# A nanobody against a bacterial transcriptional regulator

How does a binder grip a surface where acidic side chains lie right beside greasy ones? The acids need polar partners, while the aromatic and aliphatic groups need shelter from water. That is the problem on this helical face of a bacterial transcriptional regulator. Every structure and binding effect here is computed, not measured.

Target sequence: MTERADVVTLTYLVYDSSLESEVMEFLSDFEIRHFTQWLDILGKGGHSEPRLNSHTWPGTNHVVAILADKATEDHLYTLVAHVRKKTPGVGIKAFTVPVLRHS

Starting nanobody: EVQLVESGGGLVQAGGSLRLSCAASGSISDSISLRWYRQAPGKQRELVASIMSSGVIVYVDSVKGRFTISRDNAENTLYLQMNSLKPEDTAVYYCWDRTKENPPRVYWGQGTQVTVSS

A model of the two together, with the target as the first chain:
């Protein structure tokens, strides 16, 4: 028997460090005040080009992890879609995992 | 300080359309985000649509595909085009502005009534 408590998920937003201001403004505007962030993470995606280019630009990423309800999750995916449309050469992605238990 | 005045509400048949306007006394080009909220009788106020300065647009699921938020920075006006209206869209609709003041501030309009008859 599963109730509304199961609608909480953990979403990871992985994005090029150049998007930091836009991501933080989005989080602030929707009052998403609780998240874990990793800065300057190196990453290499299997997608289009930009970070394959030089070691001095290795595709430095930031990651935020947000434990949130369905509405907040949907907002995060809207942000991803928007950025991909607006700046198709700049990397951003999200993935969501179910949360079996949290404090 | 920003004053927000909604207009364009009224009575409309289900399936009809309305366009709400929100006139701002200050420049909306400097807003962090602009939103429409609505409150049906006996219910909590809920987000309907949001447009951020970045261009990000968010809708509540129940209005997606039917409502369109837009703004005209030259006229300092926020709009909500409401198509295919349903009785469950009946509510007072409020304009909302989060400005780039320091610290940022939120302003609310007085609301405009939308009534959708079946």
């Amino acid at each position: 028997m599963t109730e509304r408590a199961d609608v909480v998920t953990l979403t990871y937003l992985v994005y090029d460090s150049s998007l930091e201001s836009e991501v933080m403004e989005f989080l602030s505007d929707f009052e998403i005040r609780h998240f874990t962030q990793w800065l300057d993470i190196l990453g290499k995606g299997g997608h289009s080009e930009p970070r394959l280019n030089s070691h001095t630009w290795p595709g430095t990423n930031h990651v935020v992890a947000i434990l949130a309800d369905k509405a907040t999750e949907d907002h995060l995916y809207t942000l991803v879609a928007h950025v991909r449309k607006k700046t198709p050469g700049v990397g951003i992605k999200a993935f969501t995992v179910p949360v079996l238990r949290h404090s | 300080e920003v004053q927000l005045v909604e207009s364009g509400g009224g009575l409309v048949q289900a399936g009809g359309s309305l366009r709400l306007s929100c006139a701002a006394s200050g420049s909306i080009s400097d807003s962090i985000s602009l939103r429409w909220y609505r409150q049906a009788p006996g219910k909590q106020r809920e987000l309907v649509a949001s447009i951020m300065s970045s261009g990000v647009i968010v809708y509540v699921d129940s209005v997606k595909g039917r409502f369109t938020i837009s703004r005209d920075n030259a006229e300092n006006t926020l709009y909500l085009q409401m198509n295919s209206l349903k009785p469950e869209d009946t509510a007072v609709y409020y304009c909302w502005d989060r400005t780039k003041e320091n610290p940022p501030r939120v302003y609310w309009g007085q609301g405009t009534q939308v009534t959708v008859s079946s």

Numbering runs sequentially along each chain, not by an antibody scheme. At the start, the binder's S33 and R35 in CDR1 and R98 in CDR3 converge on target D29, while CDR2 lies across target F26, F30, H75 and H82. Substitutions are always in the binder, and each design is compared with the incumbent, the best so far.

## V56L and V58Y

In CDR2, V56 rests on target F26 and H82, and V58 on F30 and H75. With leucine and tyrosine there, the design comes out ahead in the prediction and becomes the incumbent. L56 keeps valine's partners and adds T78 and L79, while Y58 keeps H75 but leaves F30. The longer leucine plausibly fills a hydrophobic patch better, though the two substitutions share the credit.

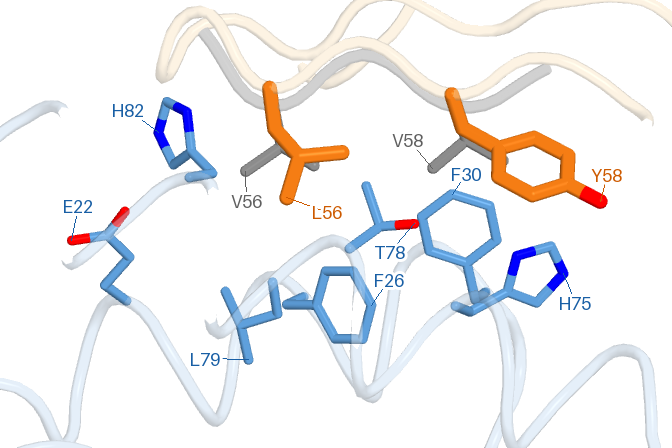
V56L and V58Y near target F26, H75, L79 and H82, with old side chains gray, new ones orange and target residues blue. Each close-up shows one of several predicted models, with close polar atoms joined by dashes; the text counts only contacts that most of the models share.

## R35Y and L56N

R35 forms a salt bridge with target D29, hydrogen-bonds to its backbone and touches F30; L56 covers the patch around F26. Predicted binding is reduced. The nanobody shifts to another pose, with Y35 against target A71 and N56 bonded to the D29 backbone. Giving up both a charge pair and a nonpolar contact probably undermines the original arrangement.

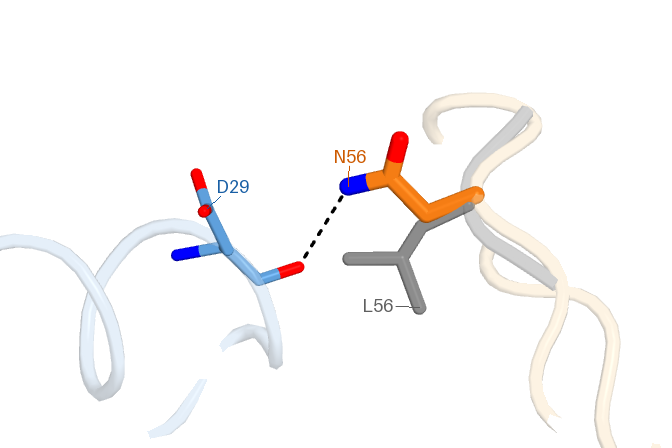
L56N and target D29, with the old binder laid onto the new pose.

## G55R and L56N

G55 only grazes target H82, next to L56 on its patch. This design ranks far lower, and the model cannot place it reliably. Arginine may crowd the loop, and asparagine is a poor match for nonpolar neighbors.

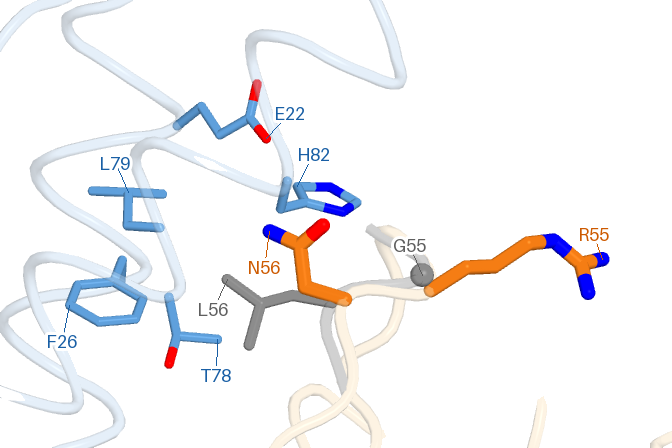
G55R and L56N laid onto the earlier pose, near target F26, L79 and H82.

## S54Q and W96N

The backbone of S54, in CDR2, hydrogen-bonds to target H82, while W96 in CDR3 just brushes D29. The pair is predicted to destabilize the complex severely, leaving no dependable pose. Either substitution might disturb the shape of its loop.

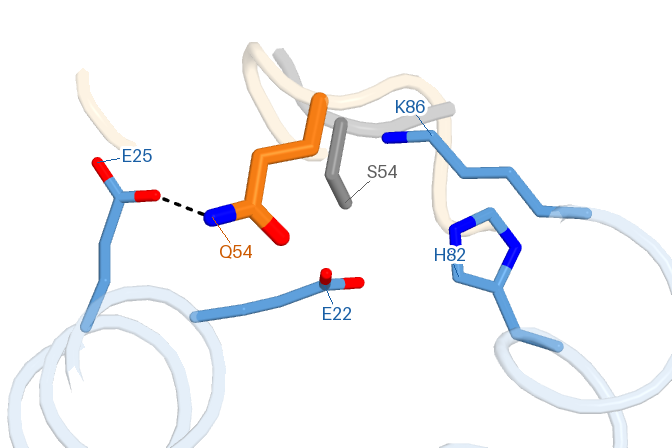
S54Q near target E22, E25, H82 and K86.

## S54T and Y58R

Here S54, with its backbone bond to target H82, changes alongside Y58, which leans on H75. The design falls far behind in the prediction, its placement uncertain. Threonine keeps a hydroxyl but adds a branch, and arginine trades a ring for a charge; either could be responsible.

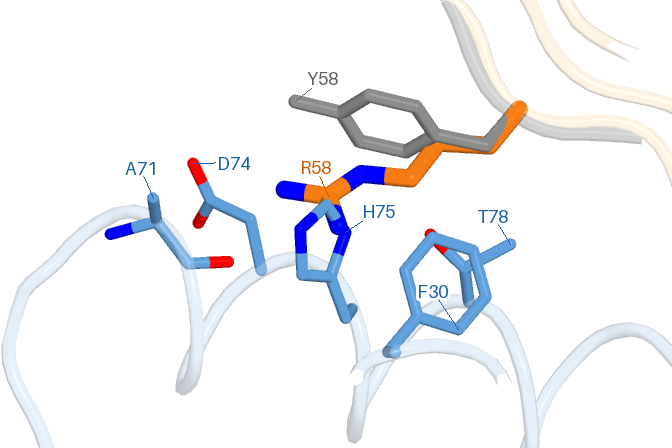
Y58R laid onto the earlier pose, near target F30, D74, H75 and T78.

## S54D and L56Y

S54 and L56 both contact target H82, and L56 also meets F26, T78 and L79. Predicted binding is sharply reduced, with no trustworthy pose. Tyrosine might be too bulky for the patch, but the aspartate could be enough to explain the loss.

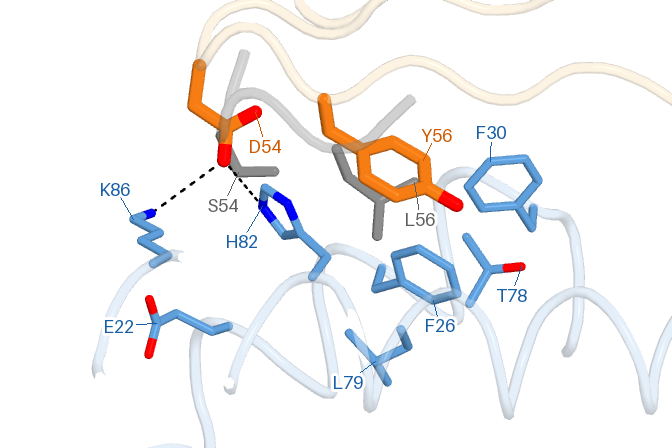
S54D and L56Y near target E22, F26, H82 and K86.

## S54D

Now only S54, the backbone partner of target H82, changes. The design again ranks far lower and finds no settled pose. So aspartate suffices, and we cannot blame the preceding result on tyrosine. Repulsion from nearby target E22 is possible, as is a more general need for serine in this loop.

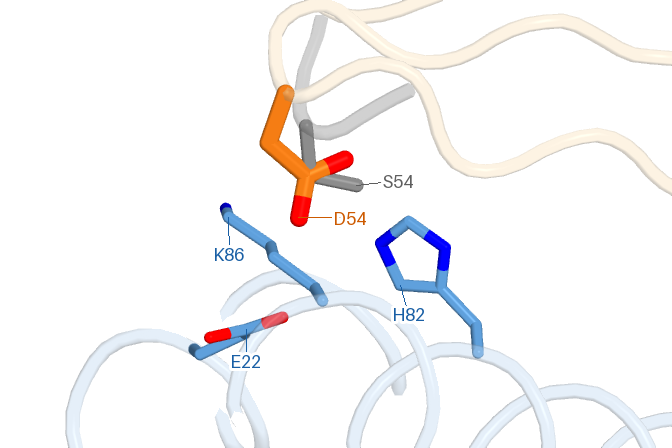
S54D near target E22, H82 and K86.

## S54G and L56V

S54, bonded to target H82, loses its side chain, and L56, over F26 and L79, reverts to valine. This comes out far behind in the prediction, without a credible pose. The starting design docks with valine, so suspicion falls mainly on glycine, which may loosen the loop.

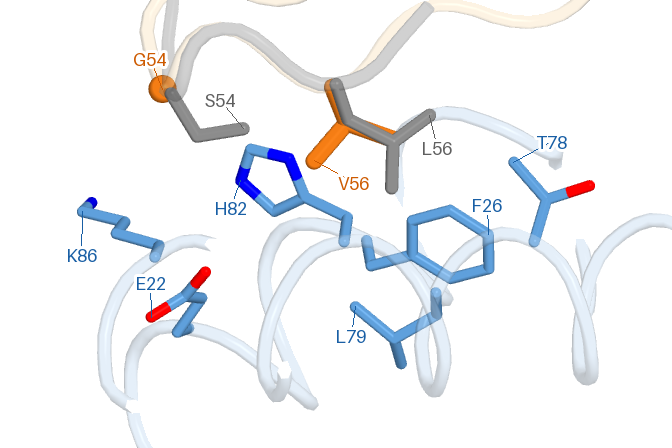
S54G and L56V near target F26, L79, H82 and K86.

## S50T

S50, at the base of CDR2, scarcely reaches target F30. Threonine is predicted to stabilize the complex, and this design takes over as incumbent. T50 now sits against F30, probably thanks to its extra methyl group. Elsewhere, R35 loses its F30 contact and the S54 backbone gains a hydrogen bond to target K86.

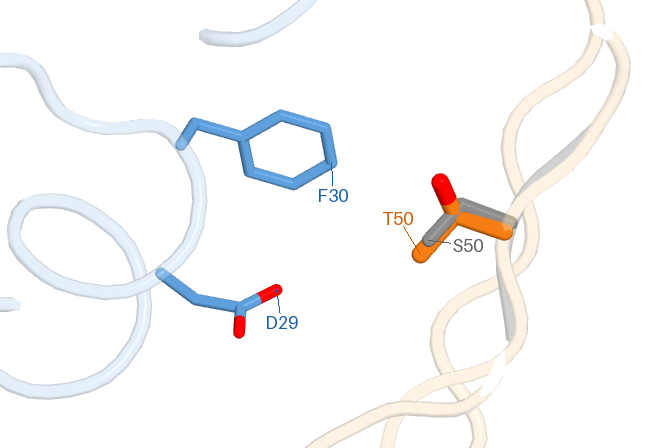
S50T beside target D29 and F30.

## S33G

S33 hydrogen-bonds to target D29. With glycine, predicted binding is greatly reduced and the pose becomes unreliable. This single substitution suggests that the hydroxyl is an important partner for the carboxylate, although added flexibility in CDR1 could also contribute.

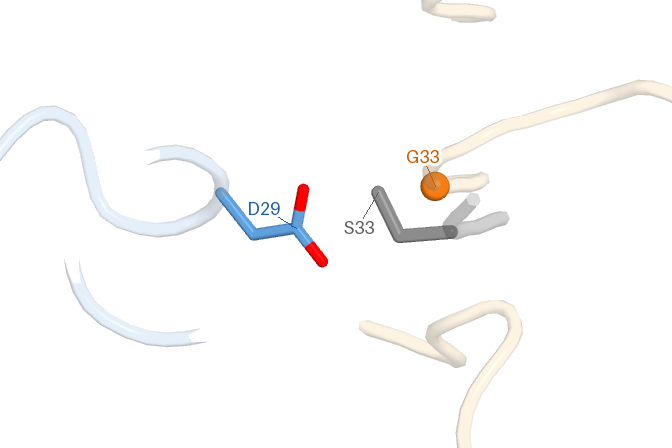
S33G beside target D29.

## I57V and Y58S

In CDR2, I57 has a marginal contact with target T78, and Y58 lies against H75. The design ranks much lower. V57 still skims T78, while S58 hydrogen-bonds to H75. That new bond apparently cannot replace the ring's broad contact, though the valine's share is unknown.

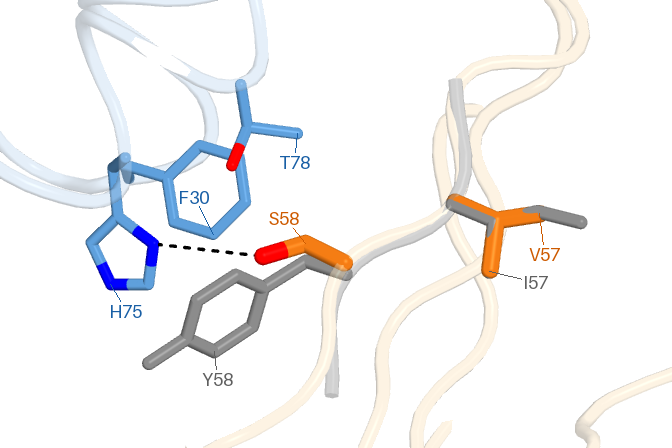
I57V and Y58S near target F30, H75 and T78.

## S54N and R98E

The S54 backbone bonds to target H82 and K86, and R98 forms a salt bridge with D29. These substitutions are predicted to destabilize the complex badly, and no convincing pose emerges. Glutamate would put acid against acid, but with position 54 also altered, we cannot assign the loss.

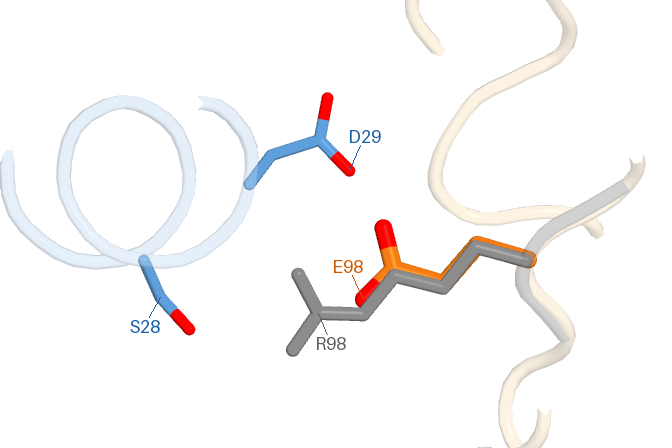
R98E laid onto the earlier pose, beside target S28 and D29.

## M52Y and R98N

M52 in CDR2 stretches across target E25, F26 and D29, and R98 pairs with D29. The design lands far behind in the prediction, with its position unresolved. Asparagine cannot supply the salt bridge, and a rigid ring may not fit where flexible methionine does.

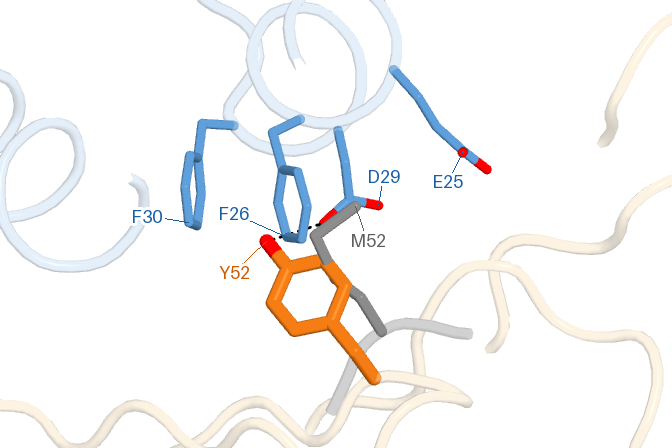
M52Y near target E25, F26, D29 and F30.

## S53N and P104S

S53 in CDR2 lightly touches target E25, while P104 in CDR3 makes no lasting target contact. Predicted binding is improved, giving us a new incumbent. Neither new residue holds a steady contact, although R35 returns to target F30. The contacts do not clearly explain the gain; an indirect effect on loop shape is possible.

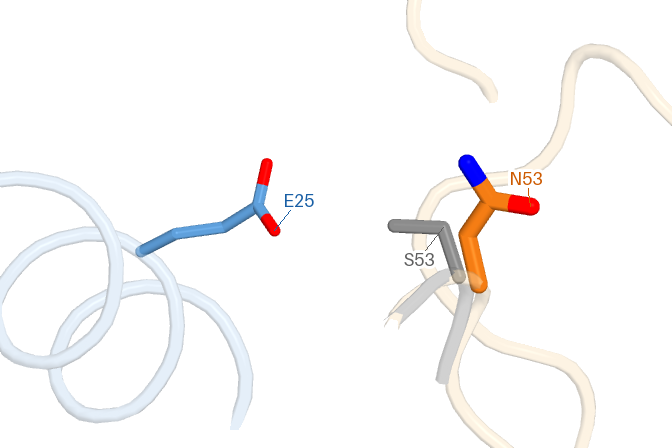
S53N near target E25.

## S54A

In this incumbent, S54 makes only glancing contact with target E22, H82 and K86. With alanine, the design ranks far lower. A54 still brushes H82 and K86, so the contacts explain little. Since only a hydroxyl is removed, serine may be helping to hold CDR2 in shape.

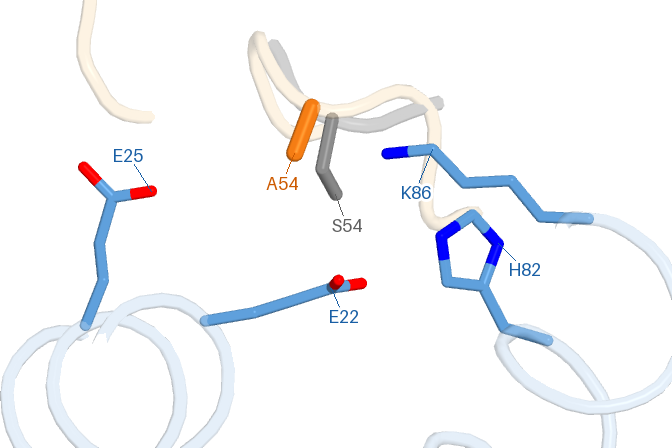
S54A near target E22, E25, H82 and K86.

## S54R and L56K

S54 sits at the edge of target H82 and K86, while L56 covers F26, T78, L79 and H82. Predicted binding is heavily reduced, and the model settles on no firm pose. Lysine would bring charge into a largely nonpolar patch, and arginine displaces a serine that seems hard to replace.

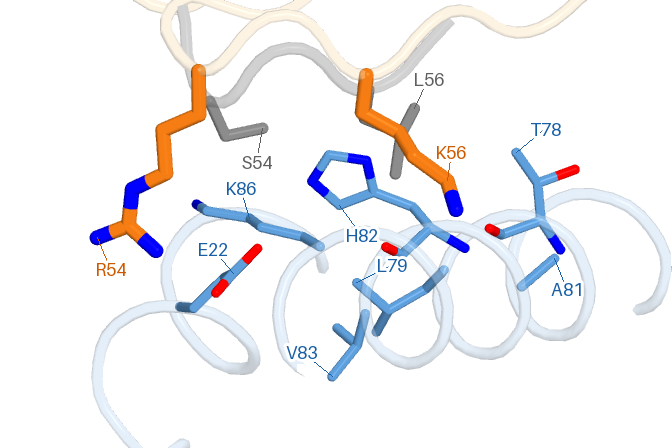
S54R and L56K laid onto the earlier pose, near target E22, L79, H82 and K86.

## T50K

T50 nestles against target F30. The lysine design comes out far behind in the prediction and cannot be placed with confidence. A spot that accommodates serine and favors threonine probably has no room for a long, charged chain.

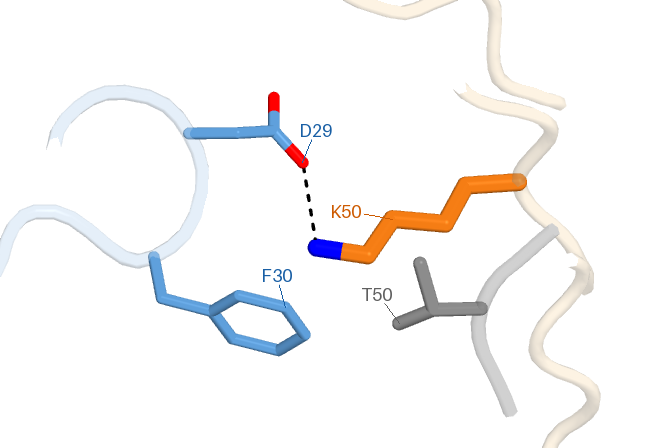
T50K beside target D29 and F30.

## What this target wants

The best design is the one that adds S53N and P104S to V56L, V58Y and S50T. It ranks far higher than the start, with moderate confidence in its predicted interface.

Final nanobody: EVQLVESGGGLVQAGGSLRLSCAASGSISDSISLRWYRQAPGKQRELVATIMNSGLIYYVDSVKGRFTISRDNAENTLYLQMNSLKPEDTAVYYCWDRTKENPSRVYWGQGTQVTVSS

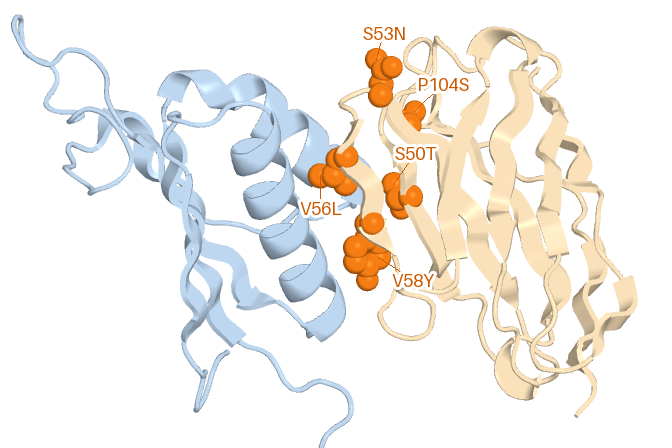
The final complex, with the target pale blue, the binder pale orange and side chains that differ from the start as orange spheres.

The predictions favor surrounding target D29 with a hydroxyl from binder S33 and positive charges from R35 and R98, the latter also pairing with target E31. Only S33 is tested alone. Beside that polar cluster, they favor uncharged side chains that fit closely: T50 on target F30, M52 on F26, L56 across F26, T78, L79 and H82, and the Y58 ring on H75 and T78.

They also favor keeping serine at binder position 54, where every design with a replacement ranks far lower, including aspartate and alanine alone. Lysine at 50 and glycine at 33 are likewise disfavored. On weaker evidence from paired substitutions, so are polar residues at 56, serine or arginine at 58, and loss of either arginine facing D29.